# Fitting a helical minibinder to a bacterial dehydratase subunit

A surface that mixes oily and charged side chains poses a chemical problem: a partner must cover the first kind without stranding the second away from water. The largely helical site considered here, on the small subunit of a bacterial 3-isopropylmalate/(R)-2-methylmalate dehydratase, is such a surface.

Target sequence: MKLQGKSWKFGNGLGATDLVSSDYDKLGMTHDWDGCAQHLLEKVDPGFLGKMRRGDILIAGTRLGAGHAHYYMTAIMGCKHAGISGILCESVNTLFQRAAIDAGYPVWPLPGISDFVRDGDELEIDLATGMATNKTTGEIKQFTPIPELIRDILNAGNSLNWALTLAV

Starting binder, 71 residues: SSDLEKQMEELVNKFMKGSKELFEKVSKKKFYDAAKKIIKFWAKWPNGKLSKKDEKLQDRLLKKLEKHIFN

In silico complex, binder last:
Amino acid sequence: MKLQGKSWKFGNGLGATDLVSSDYDKLGMTHDWDGCAQHLLEKVDPGFLGKMRRGDILIAGTRLGAGHAHYYMTAIMGCKHAGISGILCESVNTLFQRAAIDAGYPVWPLPGISDFVRDGDELEIDLATGMATNKTTGEIKQFTPIPELIRDILNAGNSLNWALTLAV
Amino acid sequence: SSDLEKQMEELVNKFMKGSKELFEKVSKKKFYDAAKKIIKFWAKWPNGKLSKKDEKLQDRLLKKLEKHIFN
Repeated sequence: MKLQGKSWKFGNGLGATDLVSSDYDKLGMTHDWDGCAQHLLEKVDPGFLGKMRRGDILIAGTRLGAGHAHYYMTAIMGCKHAGISGILCESVNTLFQRAAIDAGYPVWPLPGISDFVRDGDELEIDLATGMATNKTTGEIKQFTPIPELIRDILNAGNSLNWALTLAV
Repeated sequence: SSDLEKQMEELVNKFMKGSKELFEKVSKKKFYDAAKKIIKFWAKWPNGKLSKKDEKLQDRLLKKLEKHIFN
């Protein structure tokens, strides 16, 4: 499982509603994921959609997904359908993390990731090995590999599909 | 914690709901074993350990899932 793209850095306490406002939960509840994606980061970093490229990576600080959010899928699928390949962070709310993994979207804490990249650096990371290259600075760092179960879920597309595929 | 309990209940309910549609096409035992592996992972995450209270909760919810799958 490799992620490769430009790193976009955000601070601590980035909530699900900061990623995509709960104002758009009607879009999320009707599974209009492309609609959710059109509002990615619109209050926190207006114009972000105009500068990102498909495959880019969000880098957050501590407490990613903290705060009041009644429906995480608006934010998760908004990020996914905008073309953000994943979110790496210093720490994450476990409920948000599980919701993302269950949907097949890589949201994972890698302590030290914020110090490893600057905003706009090109990052390559293999989540299976934990090996990361900052392609802009040339630095290489070993992070903890993500657990095999999580990789299997992500590769299967979602947790229910993984369980059903094994049961065939 | 109450967050752990909510997470485990939600996860168990998702597998119970999802399994209903496909029992004719899949091994019930393999599906249960896969779902159990996922539920146990998140129950221990991130610390790798459960309290005795949370172990009892996990056991109760896994028994509920097992009953639903195998009737």

All structures and outcomes here come from computation, and however plausible, they remain unverified by measurement.

The binder's first helix lies against the target's Leu95, Arg98, Asp102, Leu160 and Leu164. A loop passes Ala167, the second helix covers Leu149, Ile153 and Trp162, and another loop reaches Gln97 and Trp108. Residues numbered above 71 belong to the target, and lower numbers to the binder unless stated otherwise.

Each design applies a few swaps to the template, the best binder so far, and is compared with it.

## E10Q, K14N and M16I

In the first helix, Glu10 and Lys14 form salt bridges with the target's Arg98 and Asp102, while Met16 has no steady partner. This design is about level with the template, which stays. None of the new residues makes a lasting contact, though Phe15 gains Ser159. The bridges seem dispensable, perhaps because water satisfies exposed charges nearly as well.

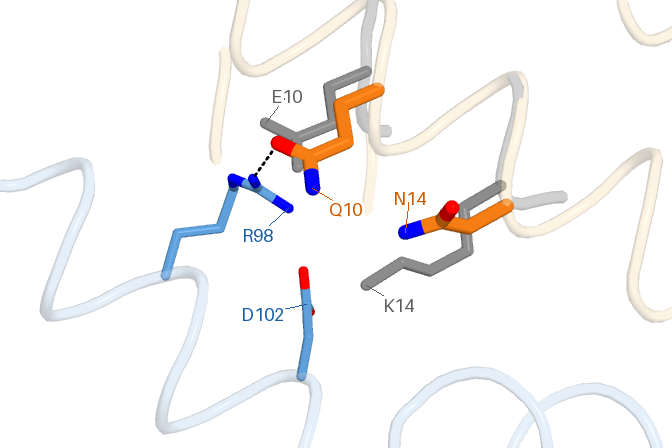
K14N and E10Q beside Arg98 and Asp102, with old side chains gray, new ones orange and target residues blue. Each close-up shows one of several predicted models, with close polar atoms joined by dashes; the text counts only contacts that most of the models share.

## E10Q and A34M

Glu10 again gives up its charge, and Ala34, on the second helix against the target's Trp162 and Ala163, lengthens. The result is inferior by the score. Gln10 hydrogen-bonds to Arg98 and Met34 adds Leu166, but Gln7 stops packing on Arg98 and Lys37 leaves Leu149. Since E10Q was tolerated before, crowding by methionine is the likelier cause.

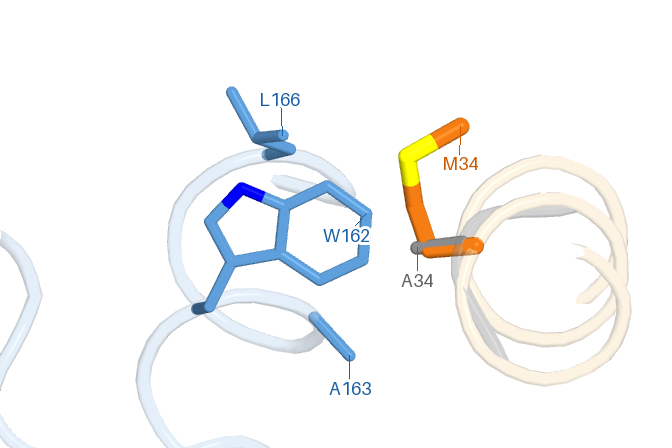
A34M with the target's Trp162, Ala163 and Leu166.

## A34W and W45L

Ala34 sits against Trp162 and Ala163; the loop residue Trp45 hydrogen-bonds to Gln97 and packs on it and Trp108. By the score, the design is far inferior. No reliable pose emerges. Bulk in a close-fitting spot could be responsible, as could the missing ring.

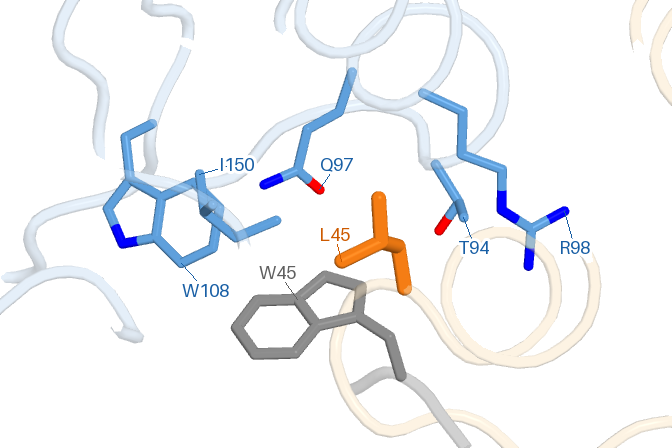
W45L near the target's Gln97, Arg98 and Trp108.

## S27Q and W45F

Ser27, in the loop after the first helix, shares a backbone hydrogen bond with the target's Ala167, and Trp45 lies on Gln97 and Trp108. This pair proves far inferior, and its placement is uncertain. Glutamine might alter the loop's shape, and phenylalanine lacks tryptophan's hydrogen-bond donor, but their effects cannot be separated.

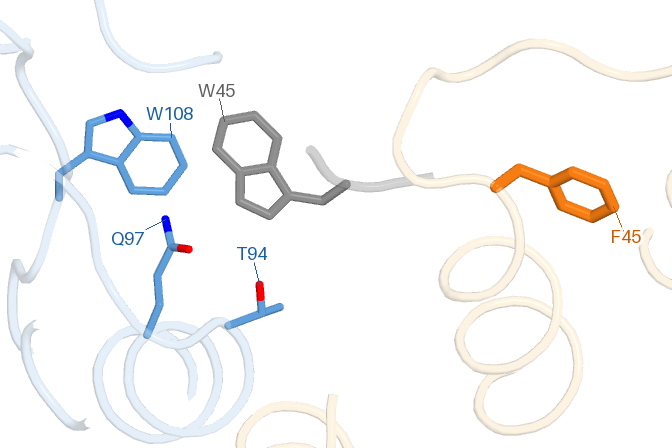
W45F, laid onto the earlier pose, with Thr94, Gln97 and Trp108.

## N13D, V26I and W42M

Asn13 has no steady contact, Val26 rests on Ala167, and Trp42 of the second helix covers Gln97, Arg98, Ile101 and Ile150. Superior by the score, this design becomes the template with all three swaps.

Asp13 stays free, Ile26 keeps Ala167, and Met42 retains Arg98 and Ile101. Glu10 loses its bridge, but Asp3 reaches Leu95, and Gln7 gains hydrogen bonds to Arg98 and the Leu95 backbone. Flexible methionine may let the first helix settle better, although no swap can claim sole credit.

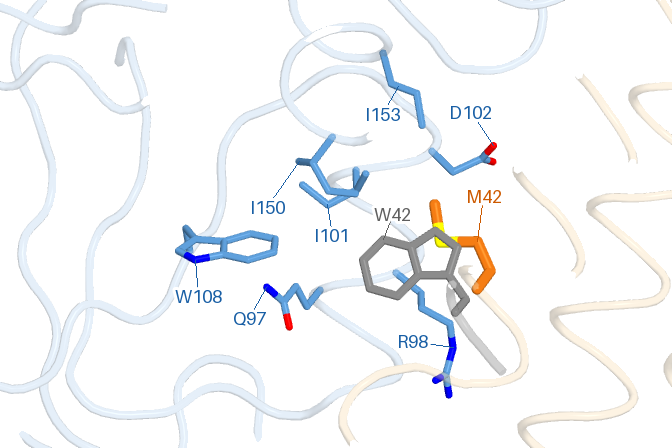
W42M among the target's Gln97, Arg98, Ile101 and Ile150.

## M42E and W45L

Met42 lies on Arg98 and Ile101. Trp45 holds Gln97 and Trp108, with a backbone hydrogen bond to Arg98. The score places the variant below the template. Glu42 loses Ile101 and brings negative charge close to Asp102, whose bridge with Lys14 disappears; Leu45 misses Trp108. Repulsion and reduced nonpolar cover probably both contribute.

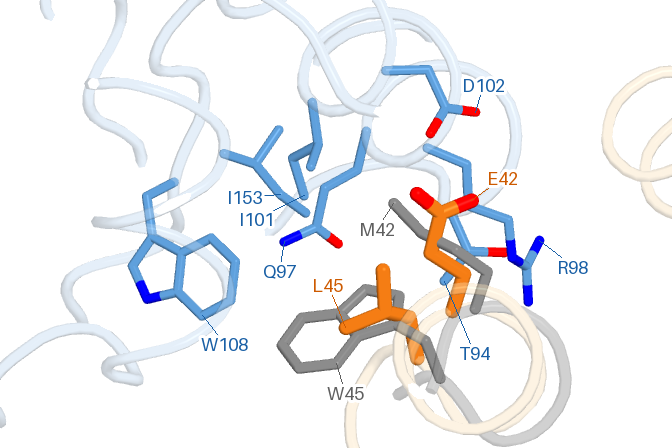
W45L and M42E with Gln97, Arg98, Ile101, Asp102 and Trp108.

## W45F and F70N

Trp45 engages Gln97, Arg98 and Trp108, whereas Phe70, in the third helix, has no steady target contact. The design comes out inferior. Phe45 touches the same residues but loses the hydrogen bond to Gln97, and Asn70 remains free. The cost could lie in that bond or in the binder's own packing.

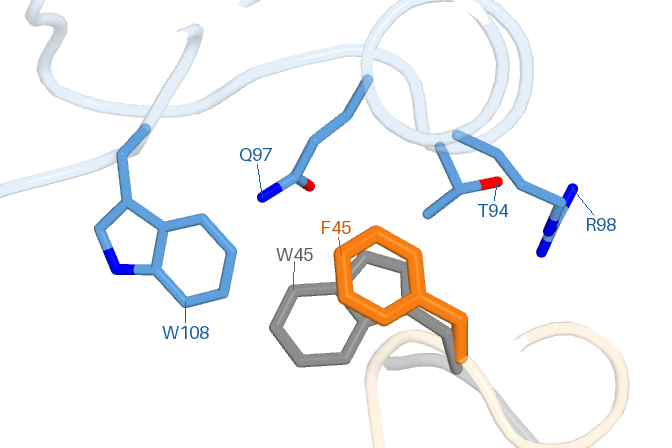
W45F beside Thr94, Gln97, Arg98 and Trp108.

## Q7W and F15T

Both positions are on the first helix: Gln7 packs on and hydrogen-bonds to Leu95 and Arg98, and Phe15 covers Ser159 and Leu160. A far inferior score follows. Trp7 keeps the packing but trades those bonds for one to Asp102, and Thr15 touches nothing steadily. The Lys14 bridge and Trp45's bond to Gln97 also go. Uncovering the oily Leu160 is plausibly part of the penalty.

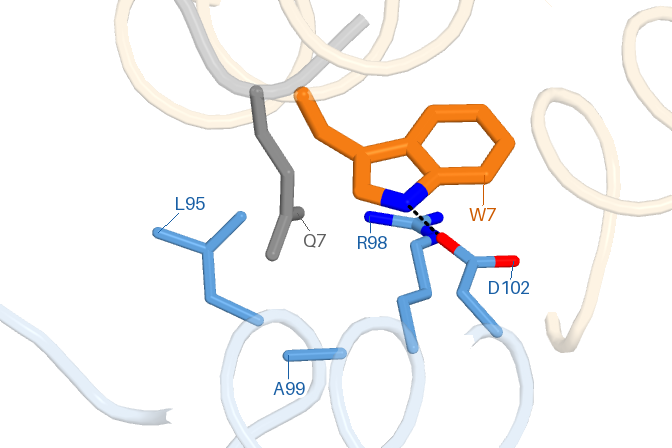
Q7W with the target's Leu95, Arg98 and Asp102.

## Q7R, I26V and S27Q

Gln7 is bonded to Leu95 and Arg98, while Ile26 and Ser27 meet Ala167. The combination is inferior to the template. Val26 and Gln27 preserve the loop's contacts, but Arg7 moves to the target's Tyr72, and Trp45 loses its bond to Gln97. Arginine may be repelled by Arg98, which neutral glutamine can approach.

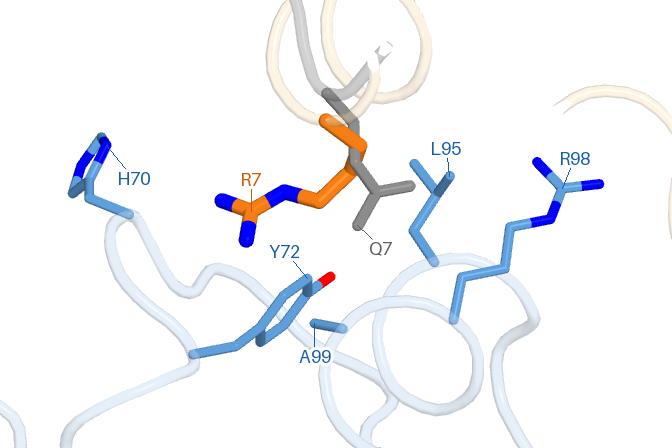
Q7R near the target's Tyr72, Leu95 and Arg98.

## L11G and I38Q

Leu11 only grazes Asp102 and Ser159; Ile38, on the second helix, packs on Ser159 and Trp162. This design falls far below the template, with no dependable pose. Glycine tends to destabilize helices, and glutamine puts a polar group against an aromatic surface, so fold and interface may both suffer.

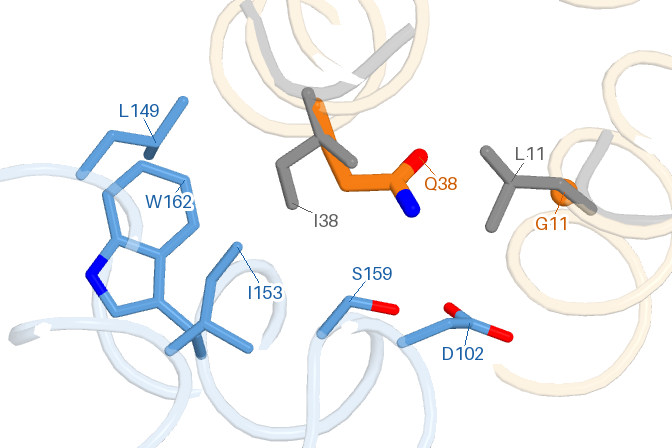
I38Q and L11G, laid onto the earlier pose, with Asp102, Ser159 and Trp162.

## K14Y and K37L

Lys14 pairs with Asp102 and touches Leu160, and Lys37 of the second helix lies on Leu149. The outcome is far inferior by the score. The binder shifts: Tyr14 meets the target's Trp33 and Met73, Leu37 meets Ala163 and Leu166, and Gln7's bond to Arg98 is lost. The added nonpolar surface may favor a different, poorer fit.

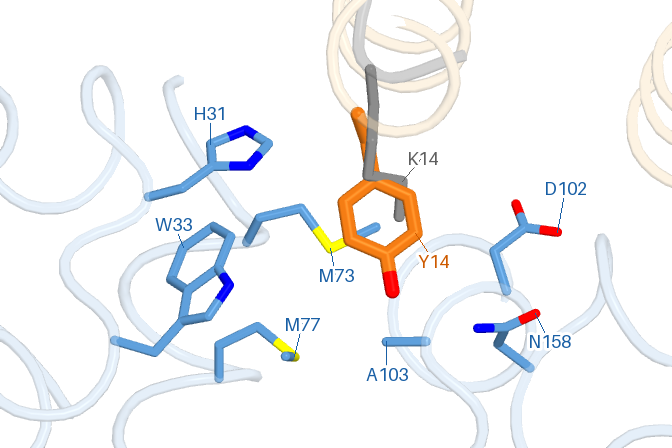
K14Y, with the old binder laid onto the new pose, near the target's Trp33, Met73 and Asp102.

## F15Y and K37L

Phe15 rests on Ser159 and Leu160, and Lys37 on Leu149. Again the design is far inferior. Tyr15 keeps Leu160 and hydrogen-bonds to Ser159, while Leu37 moves to Trp162. The hydroxyl may not repay its removal from water, but both K37L designs leave Leu149, so that swap is also suspect.

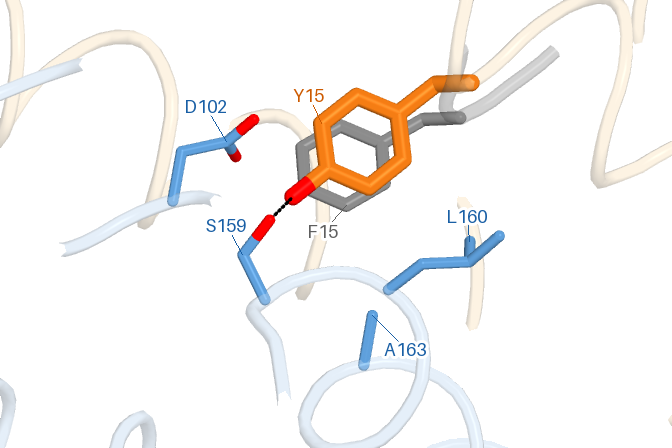
F15Y with the target's Ser159, Leu160 and Ala163.

## L4I and F31L

Leu4 brushes Leu95 and Arg98; Phe31, on the second helix, spans Leu160, Ala163 and Leu164. These conservative swaps score as far inferior, and the model cannot place the binder with assurance. Leucine probably covers this patch less fully than a broad ring, though Ile4 could contribute.

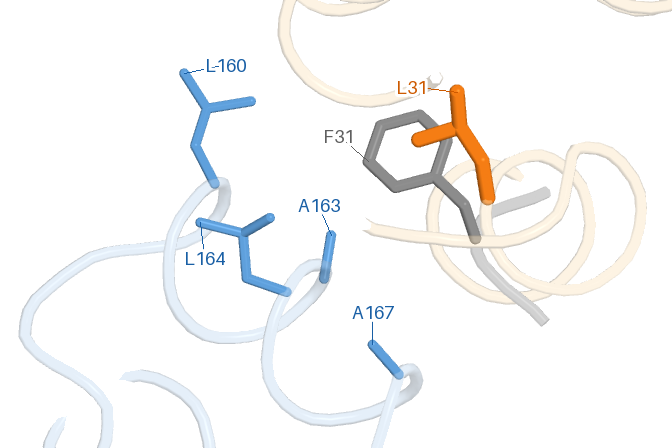
F31L facing Leu160, Ala163, Leu164 and Ala167.

## F15I, A34Q and M42V

Phe15 covers Ser159 and Leu160, Ala34 fits against Trp162, Ala163 and Leu166, and Met42 reaches Arg98 and Ile101. The trio is far inferior by the score and yields no trustworthy complex. Isoleucine and valine may lack reach, while glutamine may crowd its neighbors.

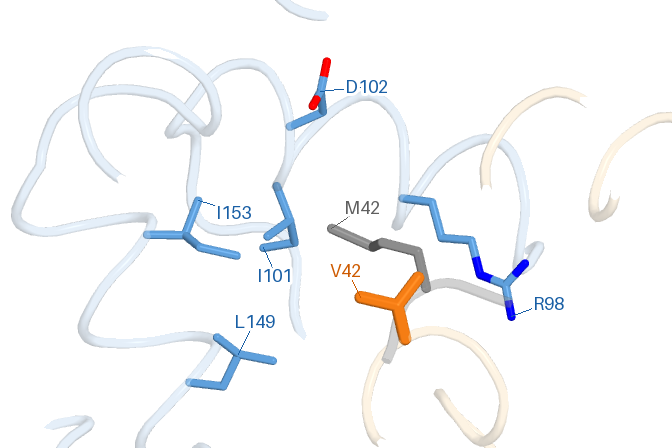
M42V near the target's Arg98, Ile101 and Asp102.

## K14G and W45F

Lys14 bridges to Asp102 and touches Leu160; Trp45 engages Gln97, Arg98 and Trp108. The score rates this design superior, and both swaps enter the template.

Gly14 merely skims Leu160. Phe45 loses the hydrogen bond to Gln97 but keeps the other contacts and adds Ile101. Because W45F also appears in two inferior designs, its value may depend on its companions. Removing the lysine might allow closer seating, but the contacts do not establish this.

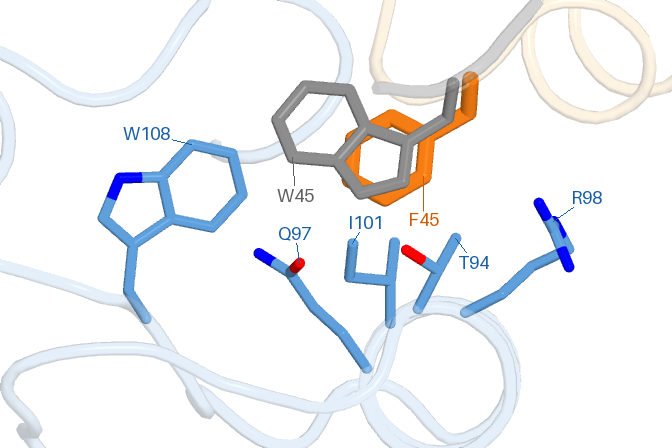
W45F with Gln97, Arg98, Ile101 and Trp108.

## G18F and M42Q

Gly18, in the first helix, lightly touches Leu160 and Leu164. Met42 packs on Arg98 and Ile101 and bonds to Arg98 through the backbone. The variant is far inferior, its pose unresolved. There may be no room for a ring at 18, and glutamine is a poorer match than methionine for Ile101.

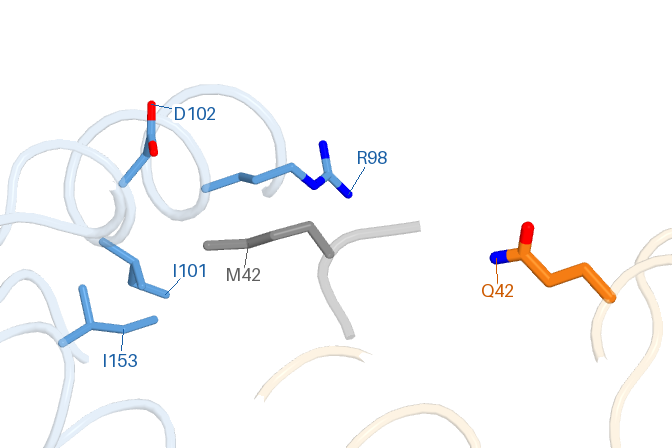
M42Q, laid onto the earlier pose, with Arg98, Ile101 and Asp102.

## L22N and S27D

Leu22, late in the first helix, packs on Leu164, and Ser27 makes its backbone bond to Ala167. The design is superior by the score and becomes the template, with both swaps. Asn22 and Asp27 keep the same partners, so the contacts leave the gain unexplained. Short polar side chains often stabilize turns and helix ends, which might apply here.

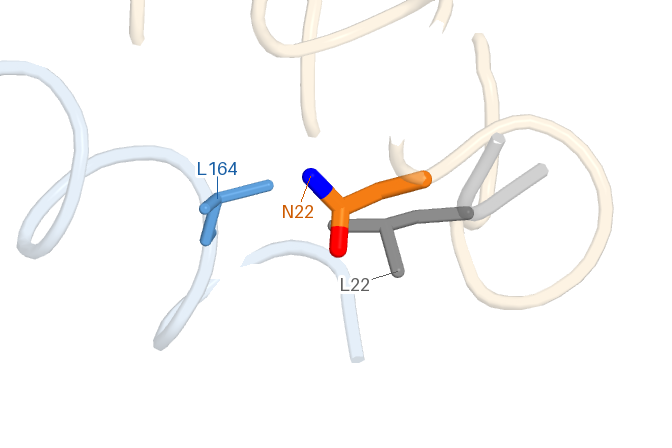
L22N beside the target's Leu164.

## M16I and D27Q

Met16 has no steady partner, and Asp27 holds the backbone bond to Ala167. By the score the pair is far inferior, and no convincing pose is found. M16I was tolerated earlier, whereas every design with Gln27 is inferior. This suggests that the loop prefers a shorter side chain, although glutamine can preserve the bond.

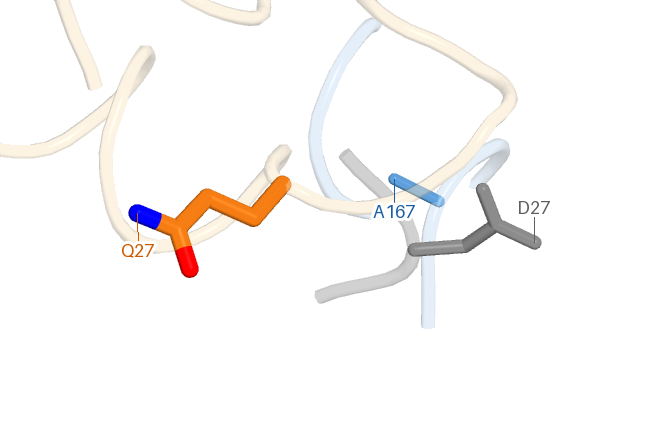
D27Q, laid onto the earlier pose, next to Ala167.

## L4M and F15R

Leu4 packs on Arg98, and Phe15 on Ser159 and Leu160. The design ranks as far inferior and has no well-defined position on the target. Forcing a charge against Leu160 is a likely cause, though Met4 is not tested alone.

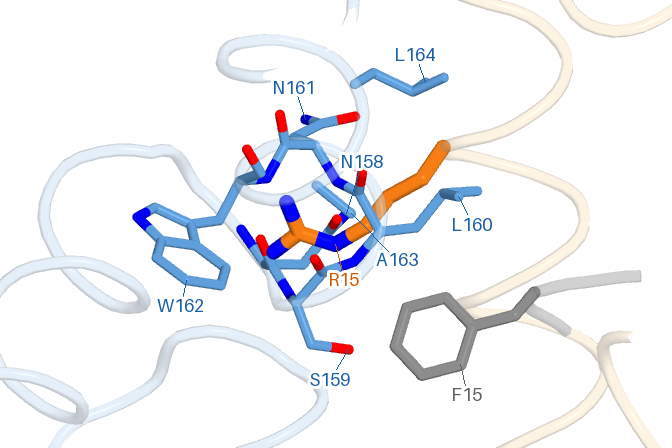
F15R, laid onto the earlier pose, near Ser159, Leu160 and Ala163.

## What this target wants from a binder

The best design carries N13D, K14G, L22N, V26I, S27D, W42M and W45F. It is far superior to the start by the score, and its interface is predicted with confidence.

Final sequence: SSDLEKQMEELVDGFMKGSKENFEKIDKKKFYDAAKKIIKFMAKFPNGKLSKKDEKLQDRLLKKLEKHIFN

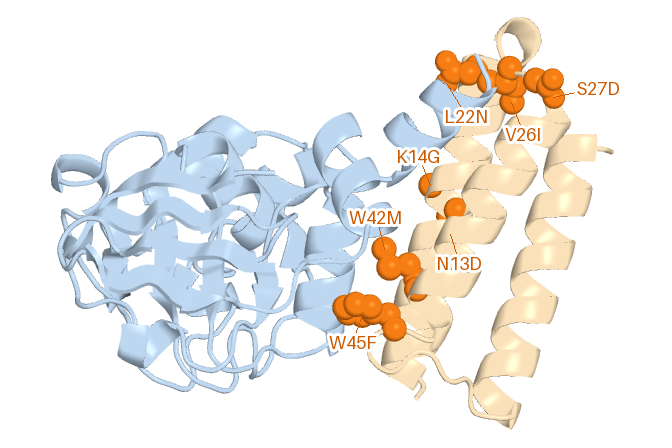
The final complex, with the target pale blue, the binder pale orange and side chains that differ from the start as orange spheres.

Since swaps come in groups, preferences at single positions are inferences. The predictions favor a nonpolar center: phenylalanines at binder positions 15 and 31 over the target's Leu160, small Ala34 against Trp162 and Ala163, and Ile38 on Ile153 and Trp162. Beside these, Lys37 and Phe41 cover Leu149.

At one end, they favor neutral Gln7 hydrogen-bonding to Leu95 and Arg98, flexible Met42 on Arg98 and Ile101, and an aromatic ring at 45 against Trp108. At the other, they favor Asn22 on Leu164, Ile26 on Ala167, and a short residue at 27 whose backbone bonds to Ala167. The starting salt bridges appear unnecessary, and glycine serves at 14.

The predictions disfavor bulk at 18 or 34, replacement of Phe15 or Phe31, leucine at 37 or 45, glutamine at 27, and polar residues at 38 or 42. They also argue against placing like charges beside the target's Arg98 or Asp102.